# Substitutions in an antibody Fv directed at a Nif11 domain-containing protein

The target is a Nif11 domain-containing protein from Bacteroidota.

Target sequence: MVEVFKTNVKYQEEANGIIDHIRNAFDGYDANFDLEDCDKILRVCSQTKKIDAESIIKIVQNSGFDAEVLDEDTKILTSGFSDIKSDLIILTTSLSFLVL

Starting Fv, numbered sequentially along each chain: VH: EVQLLESGGGLVQPGGSLRLSCAASGFTISSYEMSWVRQAPGKGLEWVSSILSSSGTIYYADSVKGRFTISRDNSKNTLYLQMNSLRAEDTAVYYCARFIDPASSSSDEMDVWGQGTTVTVSS VL: QAVLTQPASLSASPGASASLTCTLRSGISVGFNLIYWYQQKPGSPPQYLLRYKSDSRKQQGSGVPSRFSGSKDASANAGILLISGLQSEDEADYYCMIWDKILYVFGGGTKLTVL

Predicted complex (target, then binder):
């Protein structure tokens, strides 16, 4: 299970702090940032659990920033190599967080 | 006017149950994270439980997990705290609260707290 | 070990300044946390004062006088509430709060006496 967020996080140190909070707050969650993306993309994943997007947004907000869930059409566009139907995107994100 | 009004406190025996209510006016509770916070006599504030606005995800303090249940009735704009298996250490004033949103940009944003309702657990 | 530690009491004279500390437990960095501050007068619910992450990420509560301000002491791993120009109505209990691992955590509170 994977959820993708647009954020306004600017600096790697703050991104690392948010990642650590997510890992500590939720057993089995992991996260990464793509701060080179214009949308400052946060990806949150779990092998076994649905991602609680509202709680993730709250963590980012408590760090002094903002986040919103990236819609399905925007996720497809930001993958850069995908004109793929949503089913294939789900399969890709479930198998590897490095394949979009 | 934004207000919260707690009710349902009282005297109960250890092992008893009590249901607290928090009536909200001036805003829709399902649009906000809502919380219960308690304060034992002469002691500090202790967060008890929260319910998130859109997901409805619920969190509890370890001290009440498995004994207390937070819920809301959106048609009545009311938050509840069902308290079971009450202990002497649950004796406190119970506040209903809407904490200020960390994303709020308005300097006019404030927390909303009720006046509190008193729960006494004594044999 | 308590997540947030505040001194139980503090006294200061009218017109002076009070510096109230909120020390975070080892393993929780003050630099990465948004510190909330609350005032509580006897018989009343708590009231929000301000929150502080950094000088560029802070917010004053509505109607809270500018003589209340937040800061941090990184070497002590502590948030600080500064109250300057103390007035008799500032006599109250003061709590810090953080959101740690999806849980709200309050400090034990500091009773400020204005003599």
């Amino acid at each position: 299970m994977v959820e993708v967020f647009k954020t306004n996080v600017k600096y790697q140190e703050e991104a690392n702090g948010i990642i650590d909070h997510i890992r500590n707050a939720f057993d089995g969650y992991d996260a990464n940032f793509d701060l080179e993306d214009c949308d400052k993309i946060l990806r949150v994943c779990s092998q076994t659990k649905k991602i609680d997007a509202e709680s993730i947004i709250k963590i980012v907000q408590n760090s002094g920033f903002d986040a919103e869930v990236l819609d399905e059409d925007t996720k497809i566009l930001t993958s850069g190599f995908s004109d793929i139907k949503s089913d294939l995107i789900i399969l890709t994100t479930s198998l590897s967080f490095l394949v979009l | 006017e934004v207000q919260l009004l707690e009710s349902g406190g009282g005297l109960v025996q250890p092992g008893g149950s009590l249901r607290l209510s928090c009536a909200a006016s001036g805003f829709t509770i399902s649009s906000y994270e809502m919380s219960w916070v308690r304060q034992a006599p002469g002691k500090g504030l202790e967060w008890v439980s929260s319910i998130l606005s859109s997901s409805g995800t619920i969190y509890y303090a370890d001290s009440v997990k498995g004994r207390f249940t937070i819920s809301r009735d959106n048609s009545k704009n009311t938050l509840y705290l069902q308290m079971n298996s009450l202990r002497a250490e649950d004796t406190a004033v119970y506040y209903c609260a809407r904490f200020i949103d960390p994303a709020s940009s308005s300097s006019d944003e404030m927390d909303v707290w009720g006046q509190g309702t008193t729960v006494t657990v004594s044999s | 070990q308590a997540v947030l530690t505040q001194p139980a009491s503090l006294s200061a004279s009218p017109g002076a300044s009070a510096s109230l500390t909120c020390t975070l437990r080892s393993g929780i960095s003050v630099g990465f946390n948004l510190i909330y501050w609350y005032q509580q007068k006897p018989g009343s619910p708590p009231q929000y004062l301000l929150r502080y992450k950094s000088d560029s990420r802070k917010q004053q509560g509505s109607g809270v006088p500018s003589r209340f301000s937040g800061s941090k002491d990184a070497s002590a791993n502590a948030g600080i509430l500064l109250i300057s120009g103390l007035q008799s109505e500032d006599e109250a209990d003061y709590y810090c709060m953080i959101w740690d691992k999806i849980l709200y955590v309050f400090g034990g509170g500091t009773k400020l006496t204005v003599l």

All structures and binding effects described here are computed, not measured.

## Trial 1: heavy D108N and light K53N

By the model's reckoning, the variant with heavy D108N and light K53N binds more strongly than the starting Fv. In CDR-L2, light Lys53 hydrogen-bonds to the backbone of target Ser63, whereas the shorter, neutral Asn53 rests against target Gly64. Light Leu34 also gains a backbone-to-backbone hydrogen bond with target Asn62. Heavy position 108, in CDR-H3, makes no steady contact in either form, although an indirect contribution is possible. The variant becomes the parent sequence.

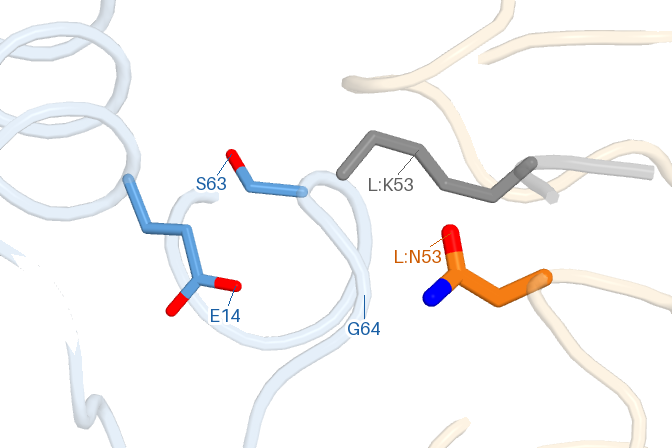
Light K53N is shown with the old side chain in gray, the new one in orange, and target Glu14, Ser63 and Gly64 in blue. The close-ups each come from a single predicted structure, whose polar contacts are dashed; only those that persist from model to model count as bonds in the text.

## Trial 2: heavy E33D and light F32T/N53D

Per the model, heavy E33D with light F32T/N53D probably impairs recognition of the target severely. No reliable complex is predicted, so only the old contacts offer clues. Heavy Glu33 in CDR-H1 forms a salt bridge with target Lys58, which a shorter aspartate may not reach. Light Phe32 in CDR-L1 lies against target Glu13, and threonine offers less surface. Light Asp53 would bring a charge beside target Gly64. Any of these could be responsible, and none is kept.

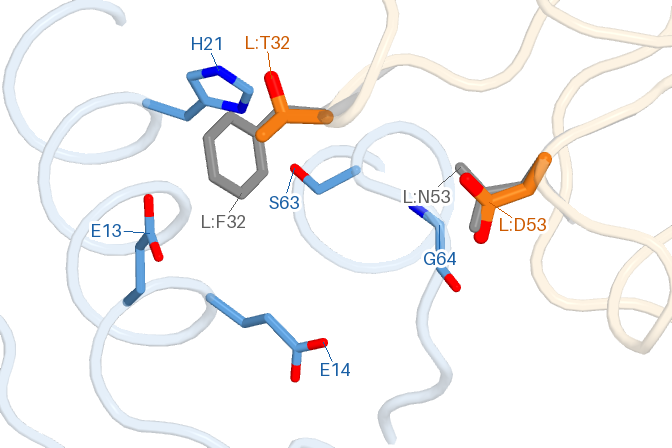
Light F32T/N53D is laid onto the earlier design's pose, beside target Glu13, Glu14, His21, Ser63 and Gly64.

## Trial 3: light L34I

The predicted effect of light L34I, judged against the parent sequence, is a large reduction in binding. Light Leu34 in CDR-L1 meets target Asn62 through both packing and backbone hydrogen bonding, but the variant cannot be placed with confidence. Isoleucine branches closer to the main chain and may disturb that backbone pairing. Leucine stays.

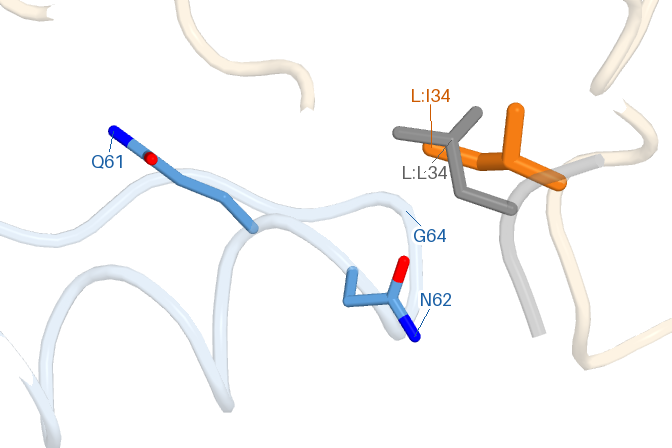
Light L34I appears with target Gln61, Asn62 and Gly64.

## Trial 4: heavy S54R/T57L

The computed binding outcome for heavy S54R/T57L is a large loss relative to the parent sequence. Both positions lie in CDR-H2, where heavy Ser54 hydrogen-bonds to target Glu54 and heavy Thr57 to target Asp52. Each substitution removes a hydroxyl suited to an acidic partner. The variant has no dependable binding geometry, and this trial cannot separate the two effects. The pair is discarded.

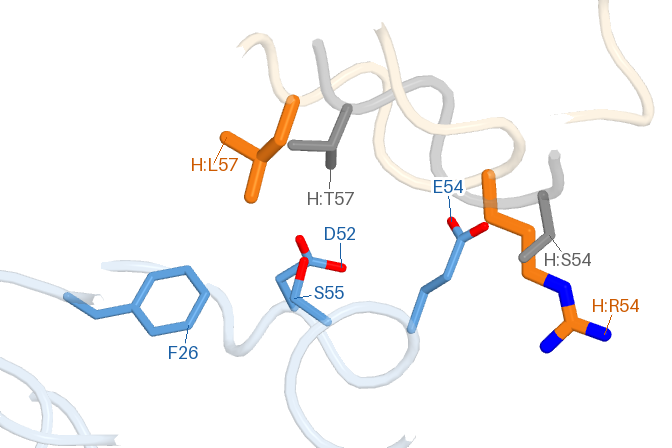
Heavy S54R/T57L is drawn with target Phe26, Asp52, Glu54 and Ser55.

## Trial 5: heavy T57N and light N53A/R57Y

The variant with heavy T57N and light N53A/R57Y is modelled as a far weaker binder than the parent sequence. It yields no convincing complex and is dropped. In CDR-L2, light Arg57 normally hydrogen-bonds to the backbone of target Gly64 and lies along Phe65, an arrangement that a rigid tyrosine may not reproduce. The contacts of heavy Thr57 with target Asp52 and of light Asn53 with target Gly64 are also at stake.

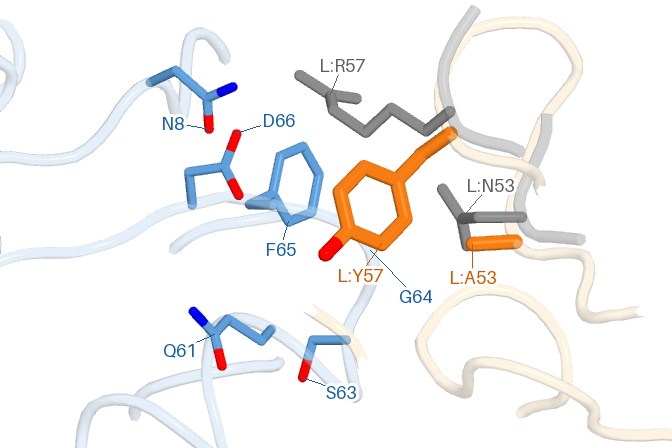
Light N53A/R57Y is shown near target Ser63, Gly64, Phe65 and Asp66.

## Trial 6: heavy S55H

According to the model, heavy S55H probably impairs recognition of the target. Heavy Ser55 in CDR-H2 hydrogen-bonds to target Asp52 and Glu54. Histidine keeps the backbone bond to Glu54 but trades the side-chain bonds for packing. Heavy Ser53 also lets go of target Glu54, and heavy Thr57 switches its bonding from Asp52 to Glu54. The ring seems to disrupt a network suited to small hydroxyls, and a new contact between heavy Ala103 and target Gln61 does not compensate. Serine is retained.

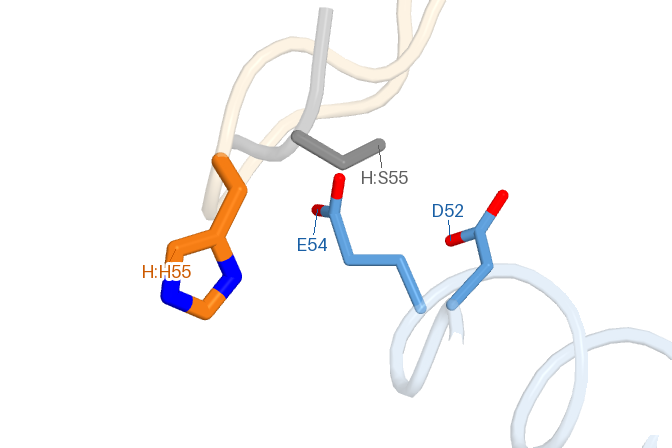
Heavy S55H appears beside target Asp52 and Glu54.

## Trial 7: heavy T57N and light R57Y

The expected effect of heavy T57N with light R57Y is a steep reduction in binding from the parent sequence. Again no trustworthy complex emerges, so light N53A is not needed for the loss seen in trial 5. The cause could lie at target Asp52, at target Gly64 and Phe65, or at both sites. Neither substitution is adopted.

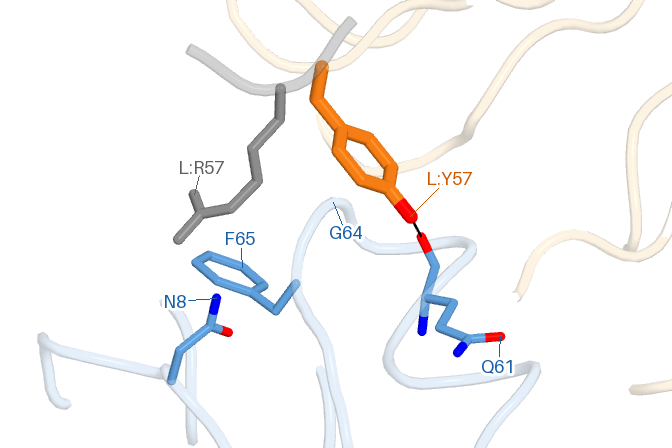
Light R57Y is drawn with target Asn8, Gln61, Gly64 and Phe65.

## Trial 8: heavy T57L and light F32R

For heavy T57L with light F32R, the predicted outcome is a large loss of binding, and the parent sequence stands. Arginine might seem a good partner for target Glu13, but it replaces the aromatic packing of light Phe32, and the variant has no reliable placement. Every variant with leucine or asparagine at heavy position 57 has fared badly. This suggests that target Asp52 prefers a small hydroxyl partner, although neither substitution is tested alone.

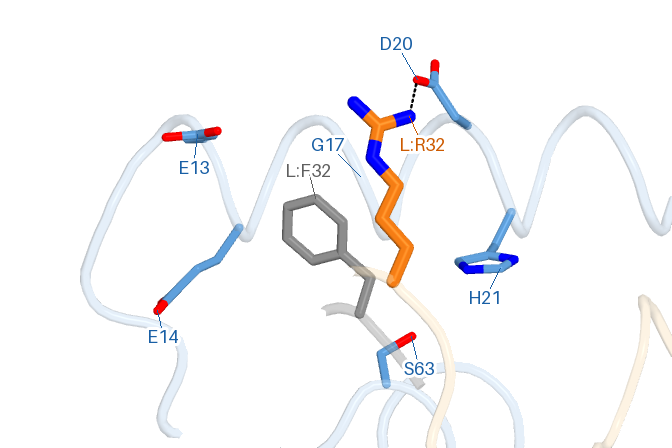
Light F32R is shown among target Glu13, Glu14, Gly17, Asp20 and His21.

## Trial 9: heavy P102T

By the model's estimate, the heavy P102T variant is about as good a binder as the parent sequence. Heavy Pro102 in CDR-H3 rests on target Gln61, and threonine keeps that contact while adding a hydrogen bond. The bond may merely offset the cost of shedding water or losing proline's rigidity. Proline remains.

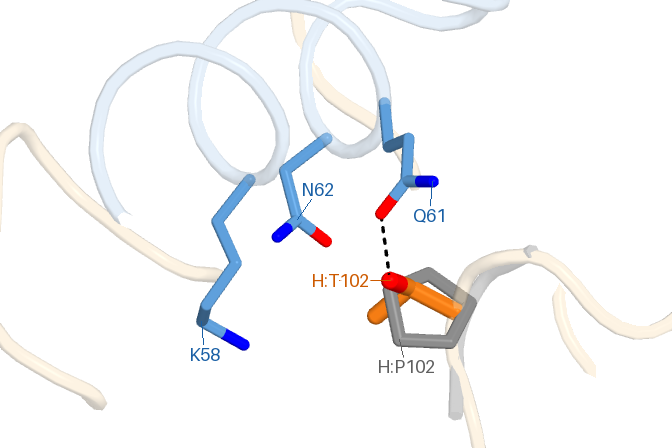
Heavy P102T appears with target Lys58, Gln61 and Asn62.

## Trial 10: light I102L

Per the model, light I102L probably enhances recognition of the target. In CDR-L3, light Ile102 touches target Phe26, while leucine reaches both Ala25 and Phe26. Moving the branch outward appears to cover this nonpolar patch better without adding volume. The substitution enters the parent sequence.

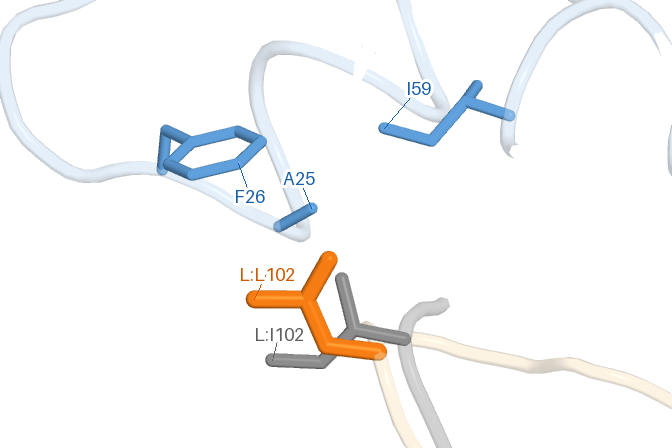
Light I102L is drawn beside target Ala25, Phe26 and Ile59.

## Trial 11: heavy T57S and light L34R/L103K

The computed effect of heavy T57S with light L34R/L103K, judged against the parent sequence, is an improvement in binding. Heavy Ser57 keeps a hydroxyl and the hydrogen bond to target Asp52. Light Arg34, unbranched near its main chain, preserves the packing and backbone pairing with target Asn62 and adds a hydrogen bond to the backbone of Gln61. Light Tyr36 now also leans on target Asn62, while light position 103 in CDR-L3 has no steady contact before or after. The arginine is a plausible contributor, but its effect is not isolated. All three substitutions are carried forward.

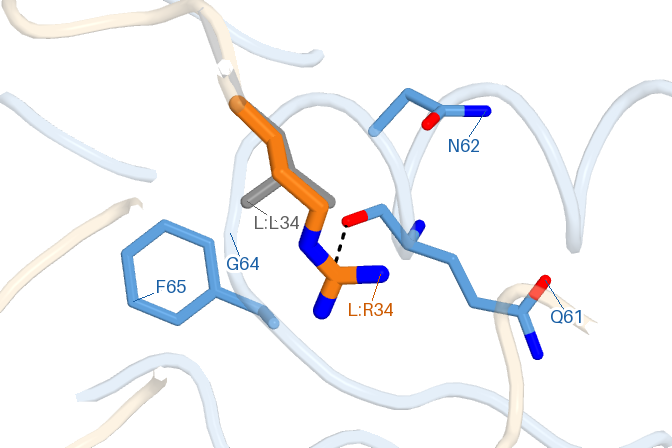
Light L34R is shown with target Gln61, Asn62, Gly64 and Phe65.

## Trial 12: heavy L52Y and light R34I

The modelled binding outcome for heavy L52Y with light R34I is a large loss against the parent sequence. Heavy Tyr52 in CDR-H2 touches target Glu54 and Ser55, as leucine does. Light Ile34 still touches target Asn62 but lacks the hydrogen bonds to the Gln61 and Asn62 backbone. Nearby, light Tyr36 loses its bond to target Asn62, and light Phe32 parts from target Gly17 and His21, although heavy Ala103 gains contact with target Gln61. Together with trial 3, this suggests that isoleucine unsettles CDR-L1, though the tyrosine may also contribute. Both are rejected.

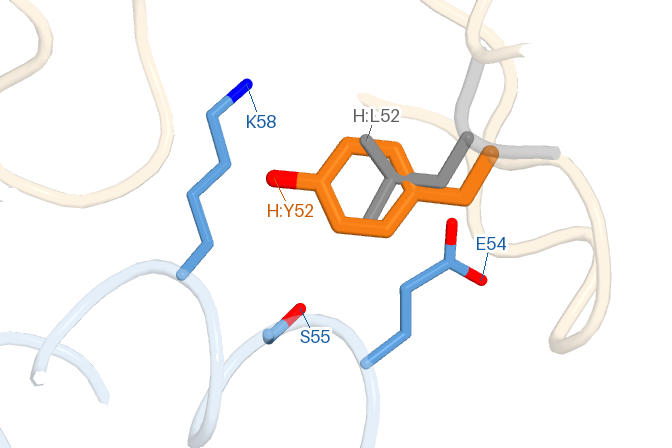
Heavy L52Y appears beside target Glu54, Ser55 and Lys58.

## Trial 13: heavy G56A/Y59R

The heavy G56A/Y59R variant is predicted to bind far more weakly than the parent sequence. In CDR-H2, heavy Tyr59 hydrogen-bonds to target Asp52 and Ser55, and arginine keeps the Ser55 bond while forming a salt bridge with Asp52. Heavy Ala56 loses glycine's glancing contact with target Glu54, and light Tyr36 loses its packing against target Asn62. These modest changes do not explain so large a drop. The loop may need glycine's flexibility or tyrosine's ring, and it keeps both.

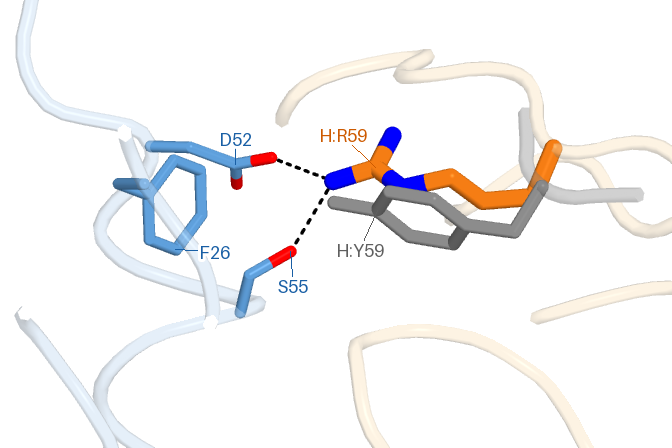
Heavy Y59R is drawn with target Phe26, Asp52 and Ser55.

## Trial 14: heavy S54R and light Y104W

In the model, heavy S54R with light Y104W probably enhances recognition of the target. In CDR-L3, light Tyr104 hydrogen-bonds to target Lys58, whereas tryptophan packs against it, and a broad indole ring may suit the long, cationic side chain. Heavy Arg54 keeps the backbone bond to target Glu54 but loses the side-chain bond, and light Phe32 loses a backbone hydrogen bond with target His21. Both substitutions join the parent sequence, though neither can be credited alone. Because S54R is tolerated here, heavy T57L is the likelier cause of the loss in trial 4.

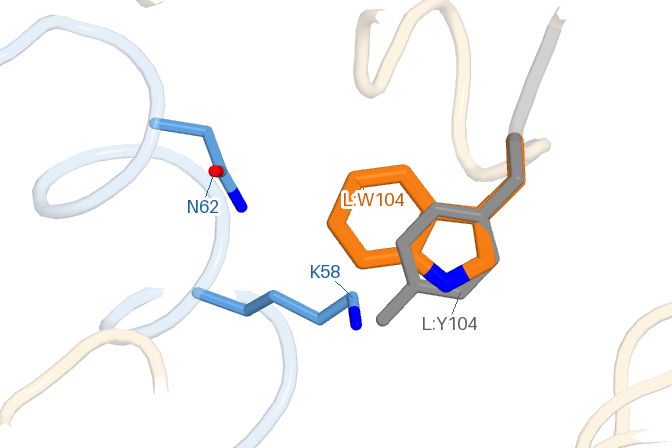
Light Y104W is shown beside target Lys58 and Asn62.

## Trial 15: light W99Q/L102T

The predicted effect of light W99Q/L102T on binding is roughly neutral, and the parent sequence is unchanged. In CDR-L3, light Gln99 gives up tryptophan's contact with target Lys58, still touches Ile59 and Asn62, and adds a hydrogen bond to Asn62. Light Thr102 retains target Phe26 but not Ala25. Heavy Pro102 leaves target Gln61, while heavy Leu52, Ser55 and Asn108 gain contacts with target Ser55, Asp52 and Asn62, respectively. The new, mostly polar contacts may balance the lost packing.

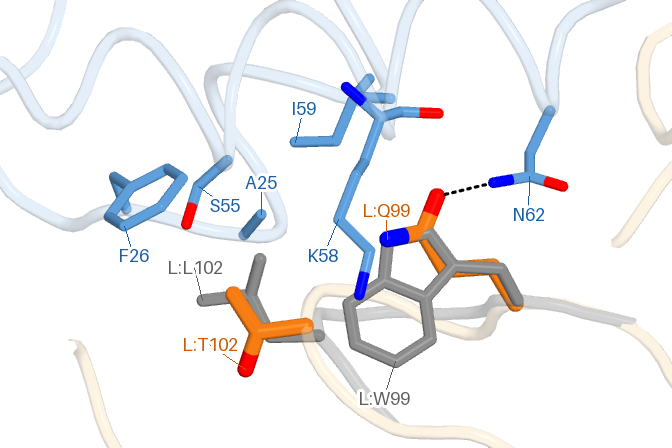
Light W99Q/L102T appears with target Ala25, Phe26, Lys58, Ile59 and Asn62.

## Trial 16: heavy L52D/Y59L

For heavy L52D/Y59L, the computed binding outcome is a large loss compared with the parent sequence. Heavy Leu52 lies against target Glu54 and Lys58, and aspartate instead puts a negative charge close to Glu54. Repulsion may explain why heavy Ser53 and Arg54 lose their bonds to that glutamate. Heavy Leu59 also forfeits tyrosine's bonds to target Asp52 and Ser55. Contacts gained elsewhere with target His21 and Asn62 do not compensate, and the pair is discarded.

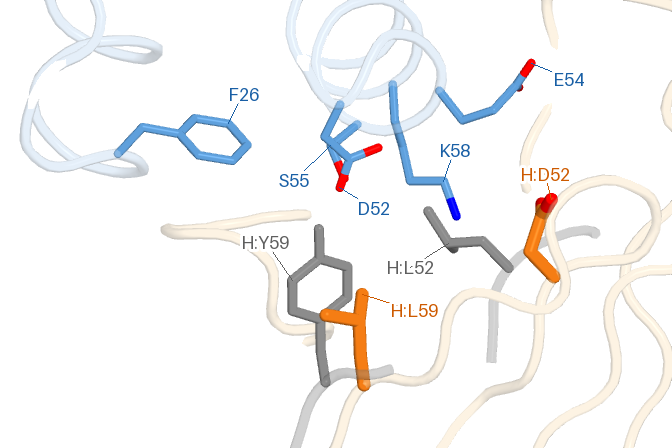
Heavy L52D/Y59L is drawn with target Asp52, Glu54, Ser55 and Lys58.

## The resulting design

The best design is the variant from trial 14, carrying heavy S54R/T57S/D108N and light L34R/K53N/I102L/L103K/Y104W. It is predicted to bind far better than the starting Fv, and its interface is modelled with confidence.

Final sequence: VH: EVQLLESGGGLVQPGGSLRLSCAASGFTISSYEMSWVRQAPGKGLEWVSSILSRSGSIYYADSVKGRFTISRDNSKNTLYLQMNSLRAEDTAVYYCARFIDPASSSSNEMDVWGQGTTVTVSS VL: QAVLTQPASLSASPGASASLTCTLRSGISVGFNRIYWYQQKPGSPPQYLLRYNSDSRKQQGSGVPSRFSGSKDASANAGILLISGLQSEDEADYYCMIWDKLKWVFGGGTKLTVL

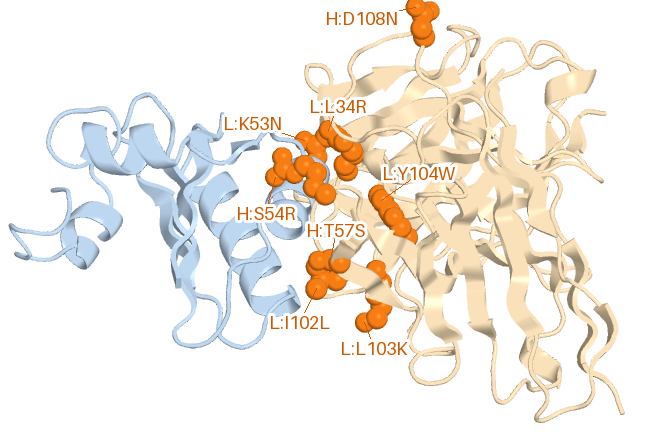
The whole final complex shows the target in pale blue, the binder in pale orange, and side chains that differ from the start as orange spheres.

## What the predictions favor

Around target Asp52, Glu54 and Ser55, the predictions favor hydrogen bonding from CDR-H2, with small hydroxyl side chains at heavy positions 53, 55 and 57, tyrosine at 59 and an uncharged leucine at 52. Heavy position 54 accepts arginine, which keeps its backbone bond. Target Lys58 is met by the charge of heavy Glu33 and the rings of light Trp99 and Trp104, although glutamine at light 99 is tolerated alongside threonine at 102.

Along target Gln61 to Asp66, the favored residues engage the backbone. Light Arg34 and Arg57 hydrogen-bond to it and light Asn53 rests against it. Light Arg57 also forms a salt bridge with target Asp66, and light Tyr36 supports target Asn62. Light Leu102 covers target Ala25 and Phe26, and light Phe32 covers target Glu13 and Gly17.

Single substitutions argue against isoleucine at light 34 and histidine at heavy 55. Combined substitutions argue, less directly, against leucine or asparagine at heavy 57, an acid at heavy 52, and replacing heavy Tyr59, light Phe32 or light Arg57. An added hydrogen bond or salt bridge does not guarantee better predicted binding, so each is best judged alongside what the rest of the interface gives up.